# Side-chain changes in a nanobody designed against a DUF433 domain-containing protein

The target was a bacterial DUF433 domain-containing protein.

Target sequence: MATVTEIGSLISRRPDIRGGRPCIAGTGVSVRRIAQWHNMGLIPEEIVRKFGHLSLAQVHAALAYYHANQPEIDADLEAEAQETEALEQQHRR

Starting nanobody (VHH), numbered sequentially along the chain: EVQLVESGGGLVQPGGSLRLSCAASGFTYSDDVDSWVRQAPGKGLEWIGRIRYSGDTLYNPSLESLVTISRDNSKNTLYLQMNSLRAEDTATYYCARSEDIGGSYSIRGLDYWGQGTTVTVSS

Predicted complex (target, then binder):
């Protein structure tokens, strides 16, 4: 019997994983982390190599989720970046 | 659910050494990293370093000569060894767990935090 992967099943949200952020199912790798590497210019094959345990299908699913939900994911990335910048400024004092 | 509990803080004299522990429980992602972060009274958070499950470490360059991070995977425990302590090292020390984002230093992905343990360096 051939196994057919439902693409939507590759991404999940669980309240106890990464605060309920969308993640690659069965892992703790969030869509926002995949989006972050993508936005830095990495192609999916390079992103796969960064994580060691991900398939190309999982990375593409995360990117598809990102592009389909871009305002939400971008807002999350921006909020994280602003928090990091504030903390770095405090350390420089 | 991941839970992190620090211990080993206390009063130590200048020039002394101290080892802090962080006991972790709950689910563990093999791609995560564990970090030490500190906050001196009235100051912001200062990232100390992080360690992968492989044992690979990355340190804040300004603290690199003063600290060593290690882990015991069989006990799910993280350690921070601090040497030659100075009054400026007085702080609350936290362990935290996050996604691994490569070689860059970052606080932004620290998803799970302990309650902290206080170190006071004073004569």
């Amino acid at each position: 019997m051939a196994t057919v992967t439902e693409i939507g099943s590759l991404i999940s949200r669980r309240p106890d994983i990464r605060g309920g952020r969308p993640c690659i199912a069965g892992t703790g790798v969030s869509v926002r982390r995949i989006a972050q590497w993508h936005n830095m210019g990495l192609i999916p094959e390079e992103i796969v190599r960064k994580f060691g345990h991900l398939s190309l299908a999982q990375v593409h699913a995360a990117l598809a989720y990102y592009h389909a939900n871009q305002p939400e994911i971008d807002a999350d990335l921006e909020a994280e970046a602003q928090e990091t910048e504030a903390l770095e400024q405090q350390h420089r004092r | 659910e991941v839970q992190l509990v620090e211990s080993g803080g206390g009063l130590v004299q200048p020039g002394g050494s101290l080892r802090l522990s962080c006991a972790a429980s709950g689910f563990t992602y093999s791609d995560d990293v564990d970090s030490w972060v500190r906050q001196a009274p009235g100051k912001g958070l200062e990232w100390i370093g992080r360690i992968r499950y492989s044992g690979d470490t990355l340190y804040n360059p300004s603290l690199e000569s003063l600290v060593t991070i290690s882990r015991d995977n069989s006990k799910n425990t993280l350690y921070l060894q601090m040497n030659s302590l100075r009054a400026e090292d007085t702080a609350t020390y936290y362990c935290a767990r996050s996604e691994d984002i490569g070689g860059s230093y970052s606080i932004r992905g620290l998803d799970y935090w302990g309650q902290g343990t206080t170190v006071t360096v004073s004569s």

All structures and effects on binding were computed rather than measured, with each outcome reflecting how a structure prediction model rated the interface.

## 1. S30R + G102E

The first candidate, S30R + G102E, was predicted to bind worse than the starting design. The binder's Ser30, in CDR1, had made no consistent target contact, and Gly102, in CDR3, had only grazed target Trp37. The candidate could not be placed reliably on the target, and neither change could be singled out. The starting design remained the running best.

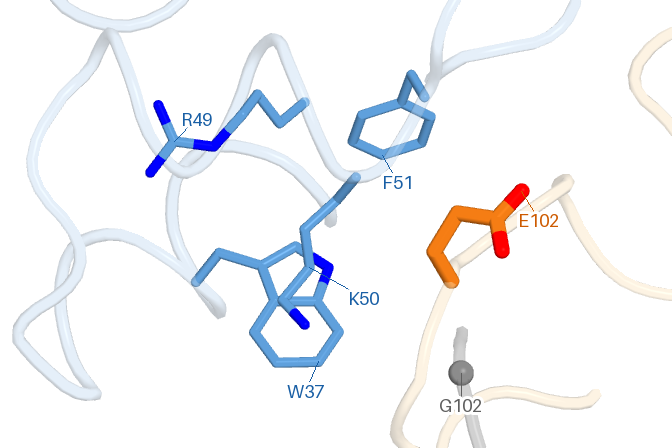
G102E near target Trp37, Arg49, Lys50 and Phe51, with the old side chain in gray, the new one in orange and target residues in blue. In every panel, a dashed line is a polar contact in that particular model; only those that persist from model to model count as bonds in the text.

## 2. E99M + Y112L

Predicted affinity decreased with the CDR3 changes E99M + Y112L. Binder Glu99 had lain against target Arg18 and Arg33, forming a salt bridge with Arg33 and hydrogen bonds to the side chain and backbone of target Ser30. Binder Tyr112 had only brushed target Asp16, Ile17 and Arg18. No dependable complex emerged, but methionine cannot replace a carboxylate's polar contacts, which made E99M a plausible contributor.

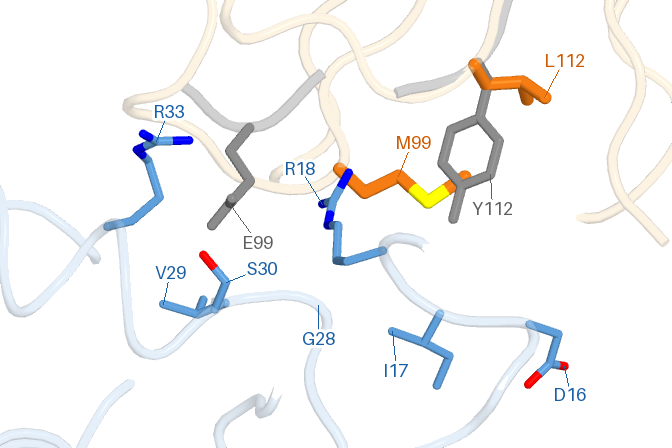
E99M + Y112L laid onto the earlier design's pose, near target Asp16, Ile17, Arg18, Ser30 and Arg33.

## 3. E99Q + D111Q

E99Q + D111Q was predicted to be deleterious. In the running best, these CDR3 acids formed salt bridges, Glu99 with target Arg33 and Asp111 with target Arg18. Glutamine can form hydrogen bonds but carries no charge, so the result suggested that these arginines favor acidic partners. The candidate's binding mode was uncertain, and the two effects could not be separated.

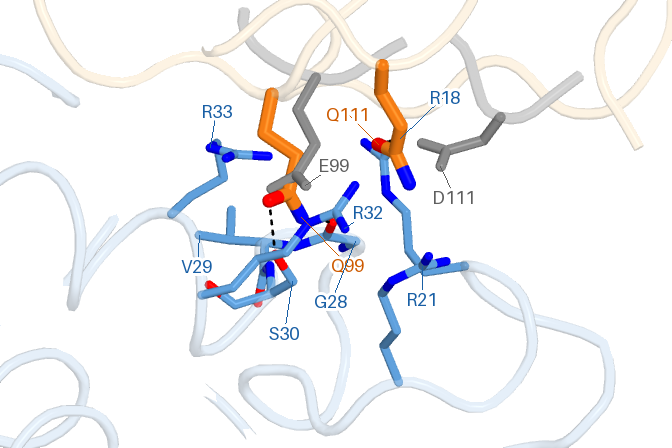
E99Q + D111Q with target Arg18, Arg21, Ser30, Arg32 and Arg33.

## 4. R108N

The single CDR3 change R108N was inferior by the score. Binder Arg108 had rested against target Glu80 while lying near the like charge of target Arg33. Asparagine removed that potential repulsion, yet the model found no convincing placement for the candidate. Removing the positive charge was therefore not sufficient, and the shape of the replacement probably mattered too.

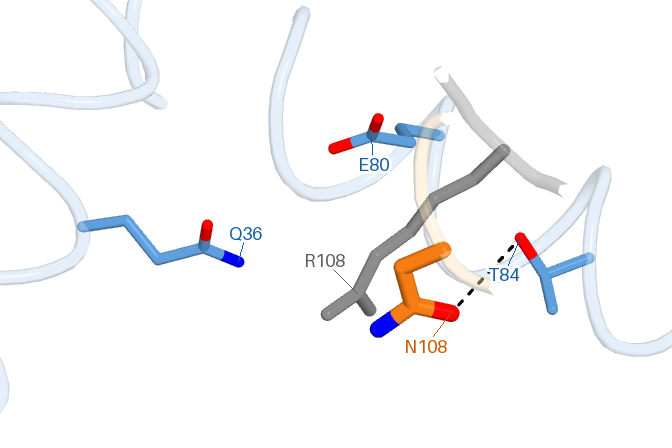
R108N beside target Gln36, Glu80 and Thr84.

## 5. I101L + R108T

Predicted affinity increased with I101L + R108T, both in CDR3, and this candidate became the running best. Leu101 kept isoleucine's contact with target Arg33 and added a hydrogen bond from its backbone to target Trp37. Thr108 still lay against target Glu80, without placing a positive charge near Arg33.

The nanobody also shifted on the target. Its framework residues Gln39 and Leu45 gained contacts with target His91, while its Asp111 lost the salt bridge to target Arg18. Binder Glu99 lost its hydrogen bond to the backbone of target Ser30 and came near the like charge of Glu80. A compact, branched threonine may have suited this site better than arginine or asparagine, but the gain could not be assigned to either change alone.

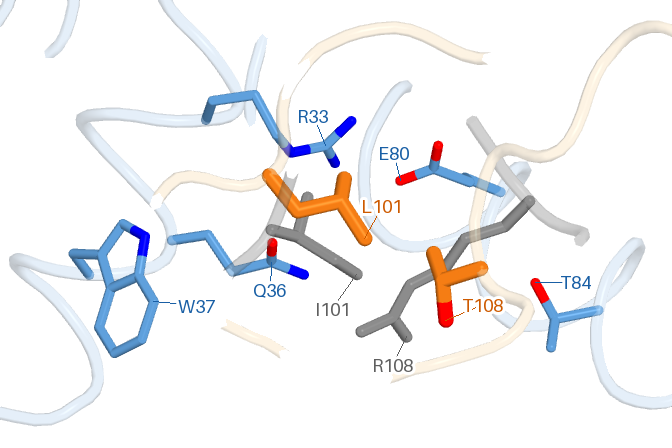
I101L + R108T among target Arg33, Gln36, Trp37, Glu80 and Thr84.

## 6. D100N + G109F

The candidate carrying D100N + G109F was predicted to bind far worse than the new running best. In CDR3, Asp100 had leaned on target Phe51, and Gly109 had made only glancing contact with target Glu80 and Thr84. A phenyl ring may have been too bulky at the glycine's position, or the lost charge may have mattered. The modelled complex was too uncertain to distinguish these explanations.

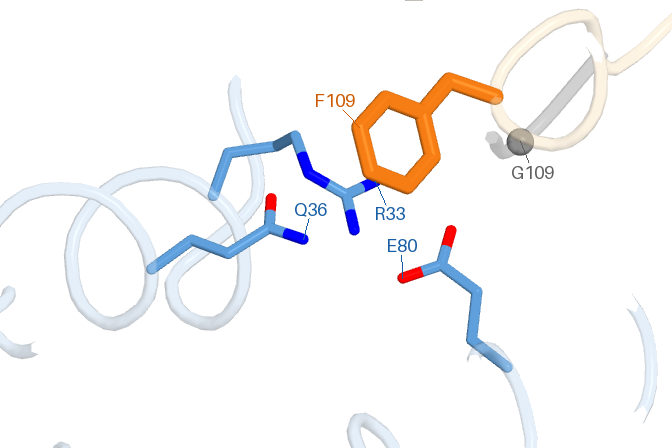
G109F near target Arg33, Gln36 and Glu80.

## 7. I107H

I107H was predicted to be harmful. Ile107, in CDR3, had nestled against Thr84, Leu87 and Glu88 on a target helix. Histidine's contacts could not be established, but its flat, more polar ring probably matched the surface around Leu87 less well than a branched aliphatic side chain.

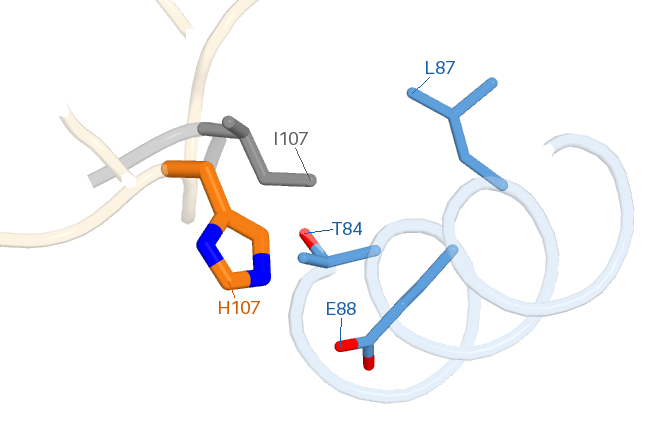
I107H beside target Thr84, Leu87 and Glu88.

## 8. G102D

With G102D, predicted affinity decreased sharply. This CDR3 glycine had been in only marginal contact with target Trp37, Lys50 and Phe51, and the candidate gave no trustworthy binding mode. Although a lysine lay nearby, adding an acid brought no predicted benefit. The loop may need glycine's small size or backbone freedom, a reading also consistent with the earlier candidate containing G102E.

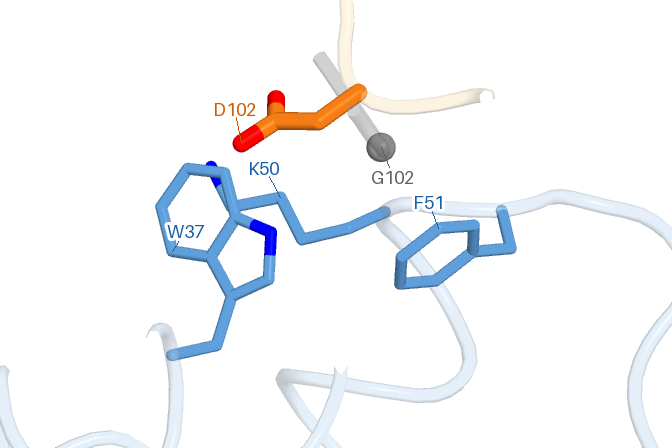
G102D laid onto the earlier design's pose, with target Trp37, Lys50 and Phe51.

## 9. S98Q

The S98Q candidate was predicted to bind far better and became the running best, carrying I101L + R108T forward. Ser98, in CDR3, had scarcely reached target Arg18, and Gln98 made no persistent target contact, so direct contacts did not explain the gain.

Elsewhere, binder Glu99 recovered its hydrogen bond to the backbone of target Ser30, and binder Asp111 recovered its salt bridge with target Arg18. Framework Leu45 gained a backbone-to-backbone hydrogen bond with target Leu87. In exchange, the binder lost contacts from Asp31 to target Gly28, Gln39 to target His91 and Glu99 to target Arg32. Glutamine may have acted indirectly, by favoring a more suitable CDR3 conformation.

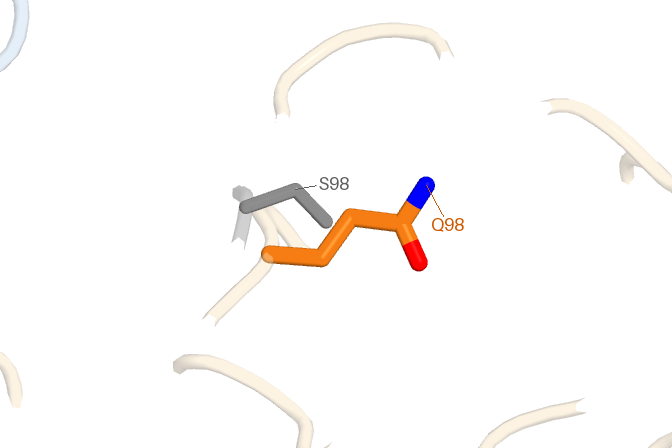
S98Q, with no target residue near enough to be drawn.

## 10. E99D + S104L

E99D + S104L was predicted to be strongly deleterious. In the running best, binder Glu99 formed salt bridges with both target Arg18 and Arg33 and hydrogen-bonded to target Ser30, whereas Ser104, further along CDR3, only skimmed target Trp37. Aspartate keeps the charge but is one methylene shorter and may not have reached the same partners. Without a reliable complex, an effect of Leu104 could not be excluded.

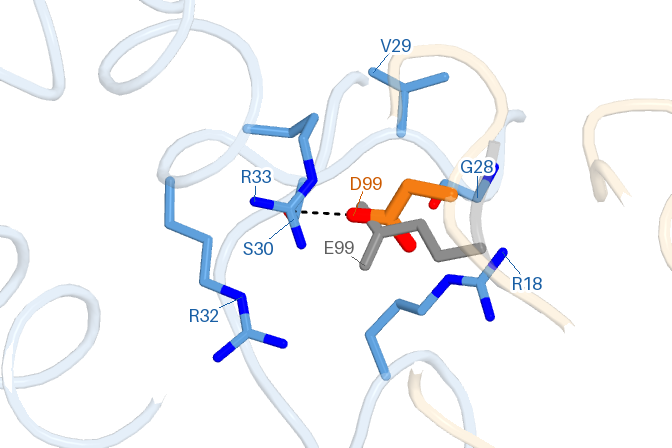
E99D among target Arg18, Ser30, Arg32 and Arg33.

## 11. L101P

By the score, L101P was far inferior to the running best. Binder Leu101 had contacted target Arg33 and hydrogen-bonded through its backbone to target Trp37. Proline lacks an amide hydrogen and restricts the backbone, so it may have distorted this part of CDR3. The candidate's own contacts remained unresolved.

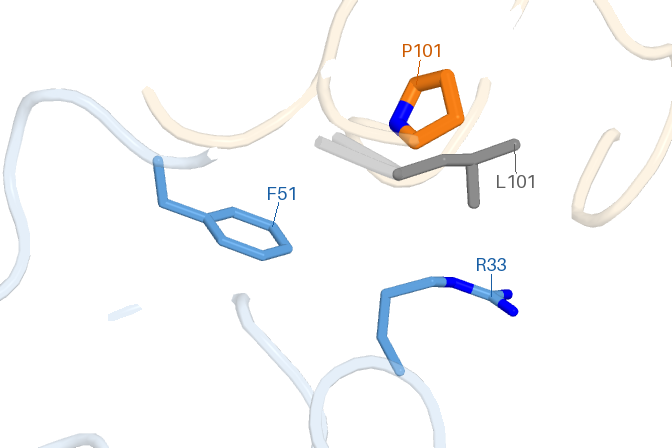
L101P with target Arg33 and Phe51.

## 12. D32Q

A large decrease in predicted affinity followed the CDR1 change D32Q. Asp32 had formed a salt bridge with target Arg18, whereas Gln32 had no lasting target contact. Binder Glu99 also lost its salt bridge to Arg18 and its hydrogen bond to the backbone of target Ser30. The acid at position 32 thus appeared to support a wider polar network around Arg18.

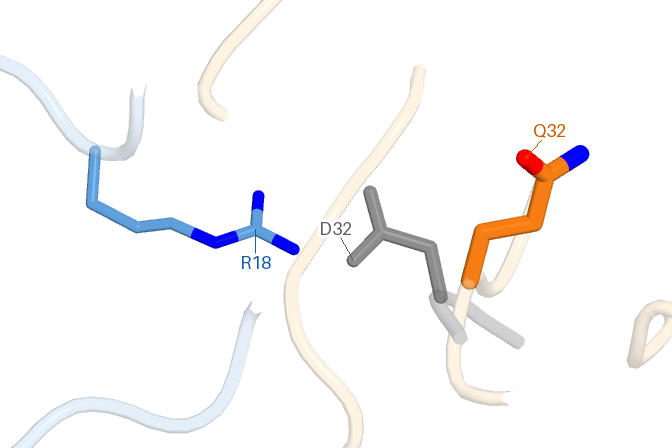
D32Q beside target Arg18.

## 13. L101F + T108S

Together, L101F + T108S were predicted to be very harmful. Binder Phe101 retained leucine's contacts with target Arg33 and Trp37. Binder Ser108 stayed against target Glu80 but lacked the hydrogen bond that threonine had made to target Thr84. Binder Glu99 exchanged its salt bridge with target Arg18 for one with Arg32, and binder Asp31 gained contact with target Gly28. Either change could have disturbed the loop's fit.

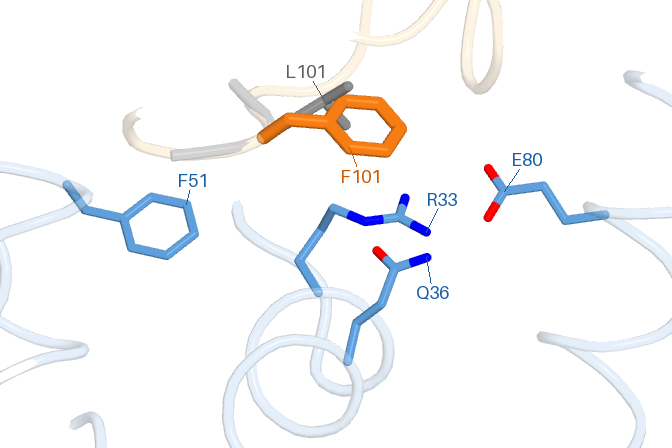
L101F near target Arg33, Gln36, Phe51 and Glu80.

## 14. T108P

The T108P candidate was predicted to bind much worse. Binder Thr108 had sat against target Glu80 and hydrogen-bonded to target Thr84. The model could not settle on a placement for the candidate. Proline has no hydroxyl group and constrains the backbone, and either property could have loosened the fit of CDR3 against this helix.

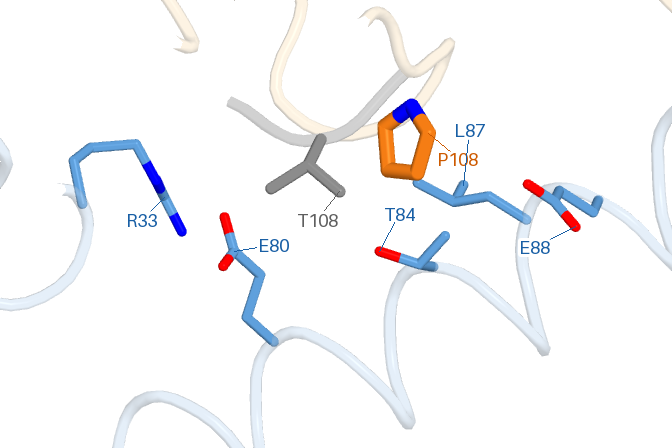
T108P with target Arg33, Glu80, Thr84, Leu87 and Glu88.

## 15. E99R + L101F

Predicted affinity decreased steeply with E99R + L101F. Binder Glu99 had paired with target Arg18 and Arg33, and binder Leu101 had also lain against Arg33. An arginine at position 99 would be expected to repel both target side chains. However, no credible complex was obtained, and the charge reversal could not be separated from the added ring at position 101.

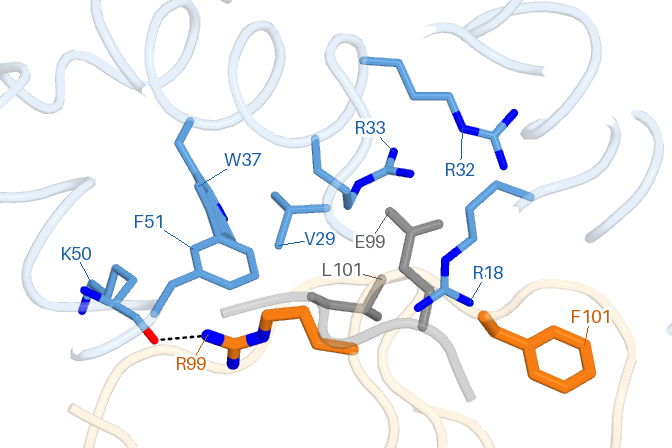
E99R + L101F near target Arg18, Arg32, Arg33, Trp37 and Phe51.

## 16. L101F

On its own, L101F was predicted to be strongly deleterious. Binder Phe101 preserved the contact with target Arg33 and the backbone hydrogen bond to target Trp37, but framework Leu45 lost both its packing and its backbone hydrogen bond with target Leu87. The larger ring may have altered how the nanobody sat, at the expense of another part of the interface. L101F could therefore have accounted for the outcomes of candidates 13 and 15, leaving the effects of T108S and E99R undetermined.

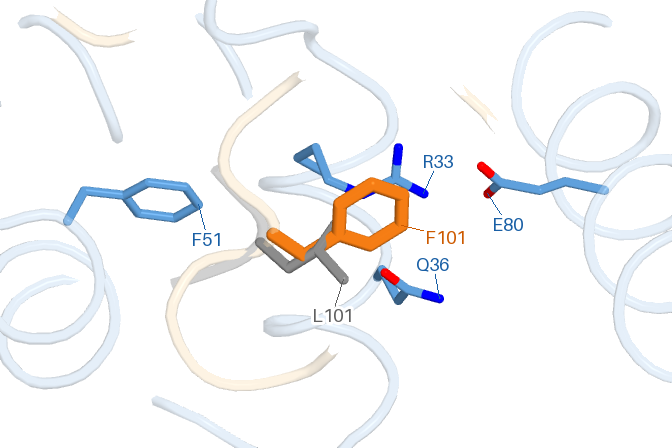
L101F among target Arg33, Gln36, Phe51 and Glu80.

## 17. E99Q + S106Y

E99Q + S106Y gave a candidate that was far inferior by the score. Glutamine preserved the length of binder Glu99 but removed the charge that had paired with target Arg18 and Arg33. Ser106, also in CDR3, had only lightly contacted target Thr84. The loss of charge fitted the other results at position 99, although the binding mode was undetermined and the bulky tyrosine may have contributed.

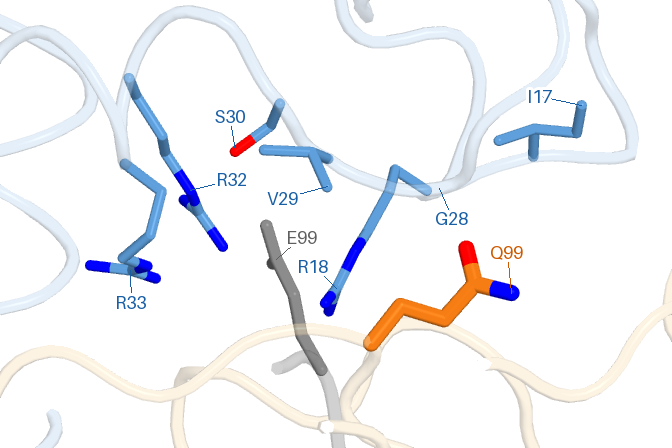
E99Q with target Ile17, Arg18, Ser30, Arg32 and Arg33.

## 18. Y29D + T108L

The nanobody with Y29D + T108L was predicted to bind far worse. In CDR1, Tyr29 had rested on target Ile17, whereas Asp29 held no regular target contact. Binder Leu108 lay against target Glu80 and Thr84 but could not supply threonine's hydrogen bond. The packing of binder Asp31 moved from target His53 to Gly28, and binder Glu99 lost its salt bridge to target Arg18 and its bond to the backbone of target Ser30. Each change removed an interaction, so both were plausible causes.

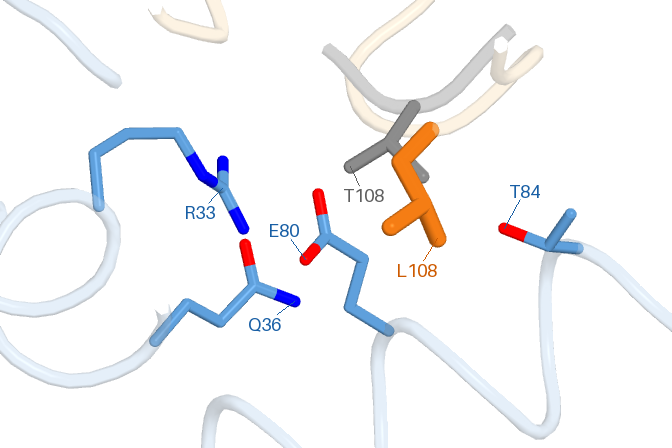
T108L near target Arg33, Gln36, Glu80 and Thr84.

## 19. E99K

E99K was predicted to be very harmful. It put a positive charge where binder Glu99 had bridged target Arg18 and Arg33 and hydrogen-bonded to target Ser30. Although the candidate could not be positioned with confidence, this single change supported the inference that the site favors a carboxylate with glutamate's reach.

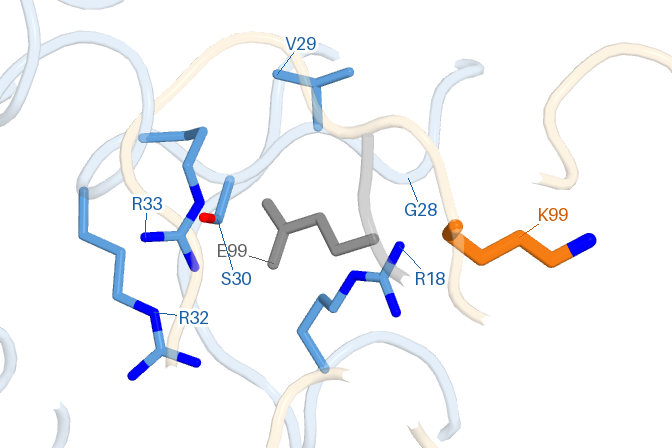
E99K laid onto the earlier design's pose, near target Arg18, Ser30, Arg32 and Arg33.

## Final design

The best design overall was candidate 9, which carried S98Q + I101L + R108T. It was predicted to bind far better than the starting design, and its interface was modelled with moderate confidence.

Final sequence: EVQLVESGGGLVQPGGSLRLSCAASGFTYSDDVDSWVRQAPGKGLEWIGRIRYSGDTLYNPSLESLVTISRDNSKNTLYLQMNSLRAEDTATYYCARQEDLGGSYSITGLDYWGQGTTVTVSS

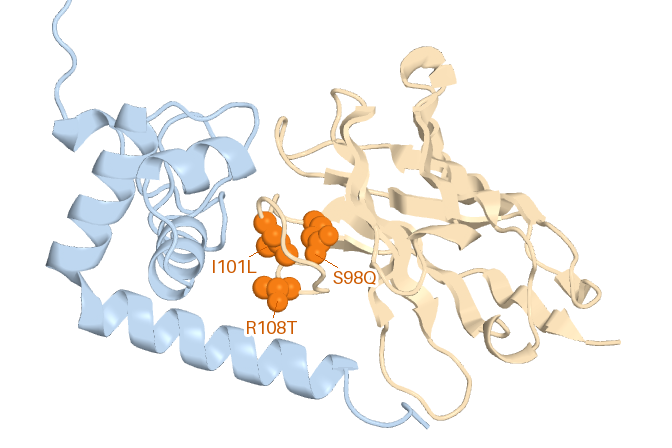
The whole final complex, with the target in pale blue, the binder in pale orange and the side chains that differ from the start as orange spheres.

## What the predictions favored

The predictions favored acidic binder residues around target Arg18 and Arg33. Binder Glu99 paired with both and hydrogen-bonded to target Ser30, while binder Asp32 and Asp111 also engaged Arg18. Every candidate that replaced one of these acids was predicted to bind worse, although only D32Q and E99K were tested alone.

Along the target helix from Glu80 to Glu88, the favored binder offered an aliphatic Ile107, a small hydrogen-bonding Thr108 and framework Leu45. Elsewhere in CDR3, the predictions preferred leucine at position 101, glycine at 102 and glutamine at 98, the last apparently for an indirect effect. The benefit of Leu101 and Thr108 over the starting residues was seen only jointly, and support for binder Tyr29 against target Ile17 also came from a paired change.

On these predictions, the binder changes to avoid were neutralizing or reversing the acids facing the arginines, placing proline at 101 or 108, and introducing phenylalanine at 101, histidine at 107 or an acid at 102.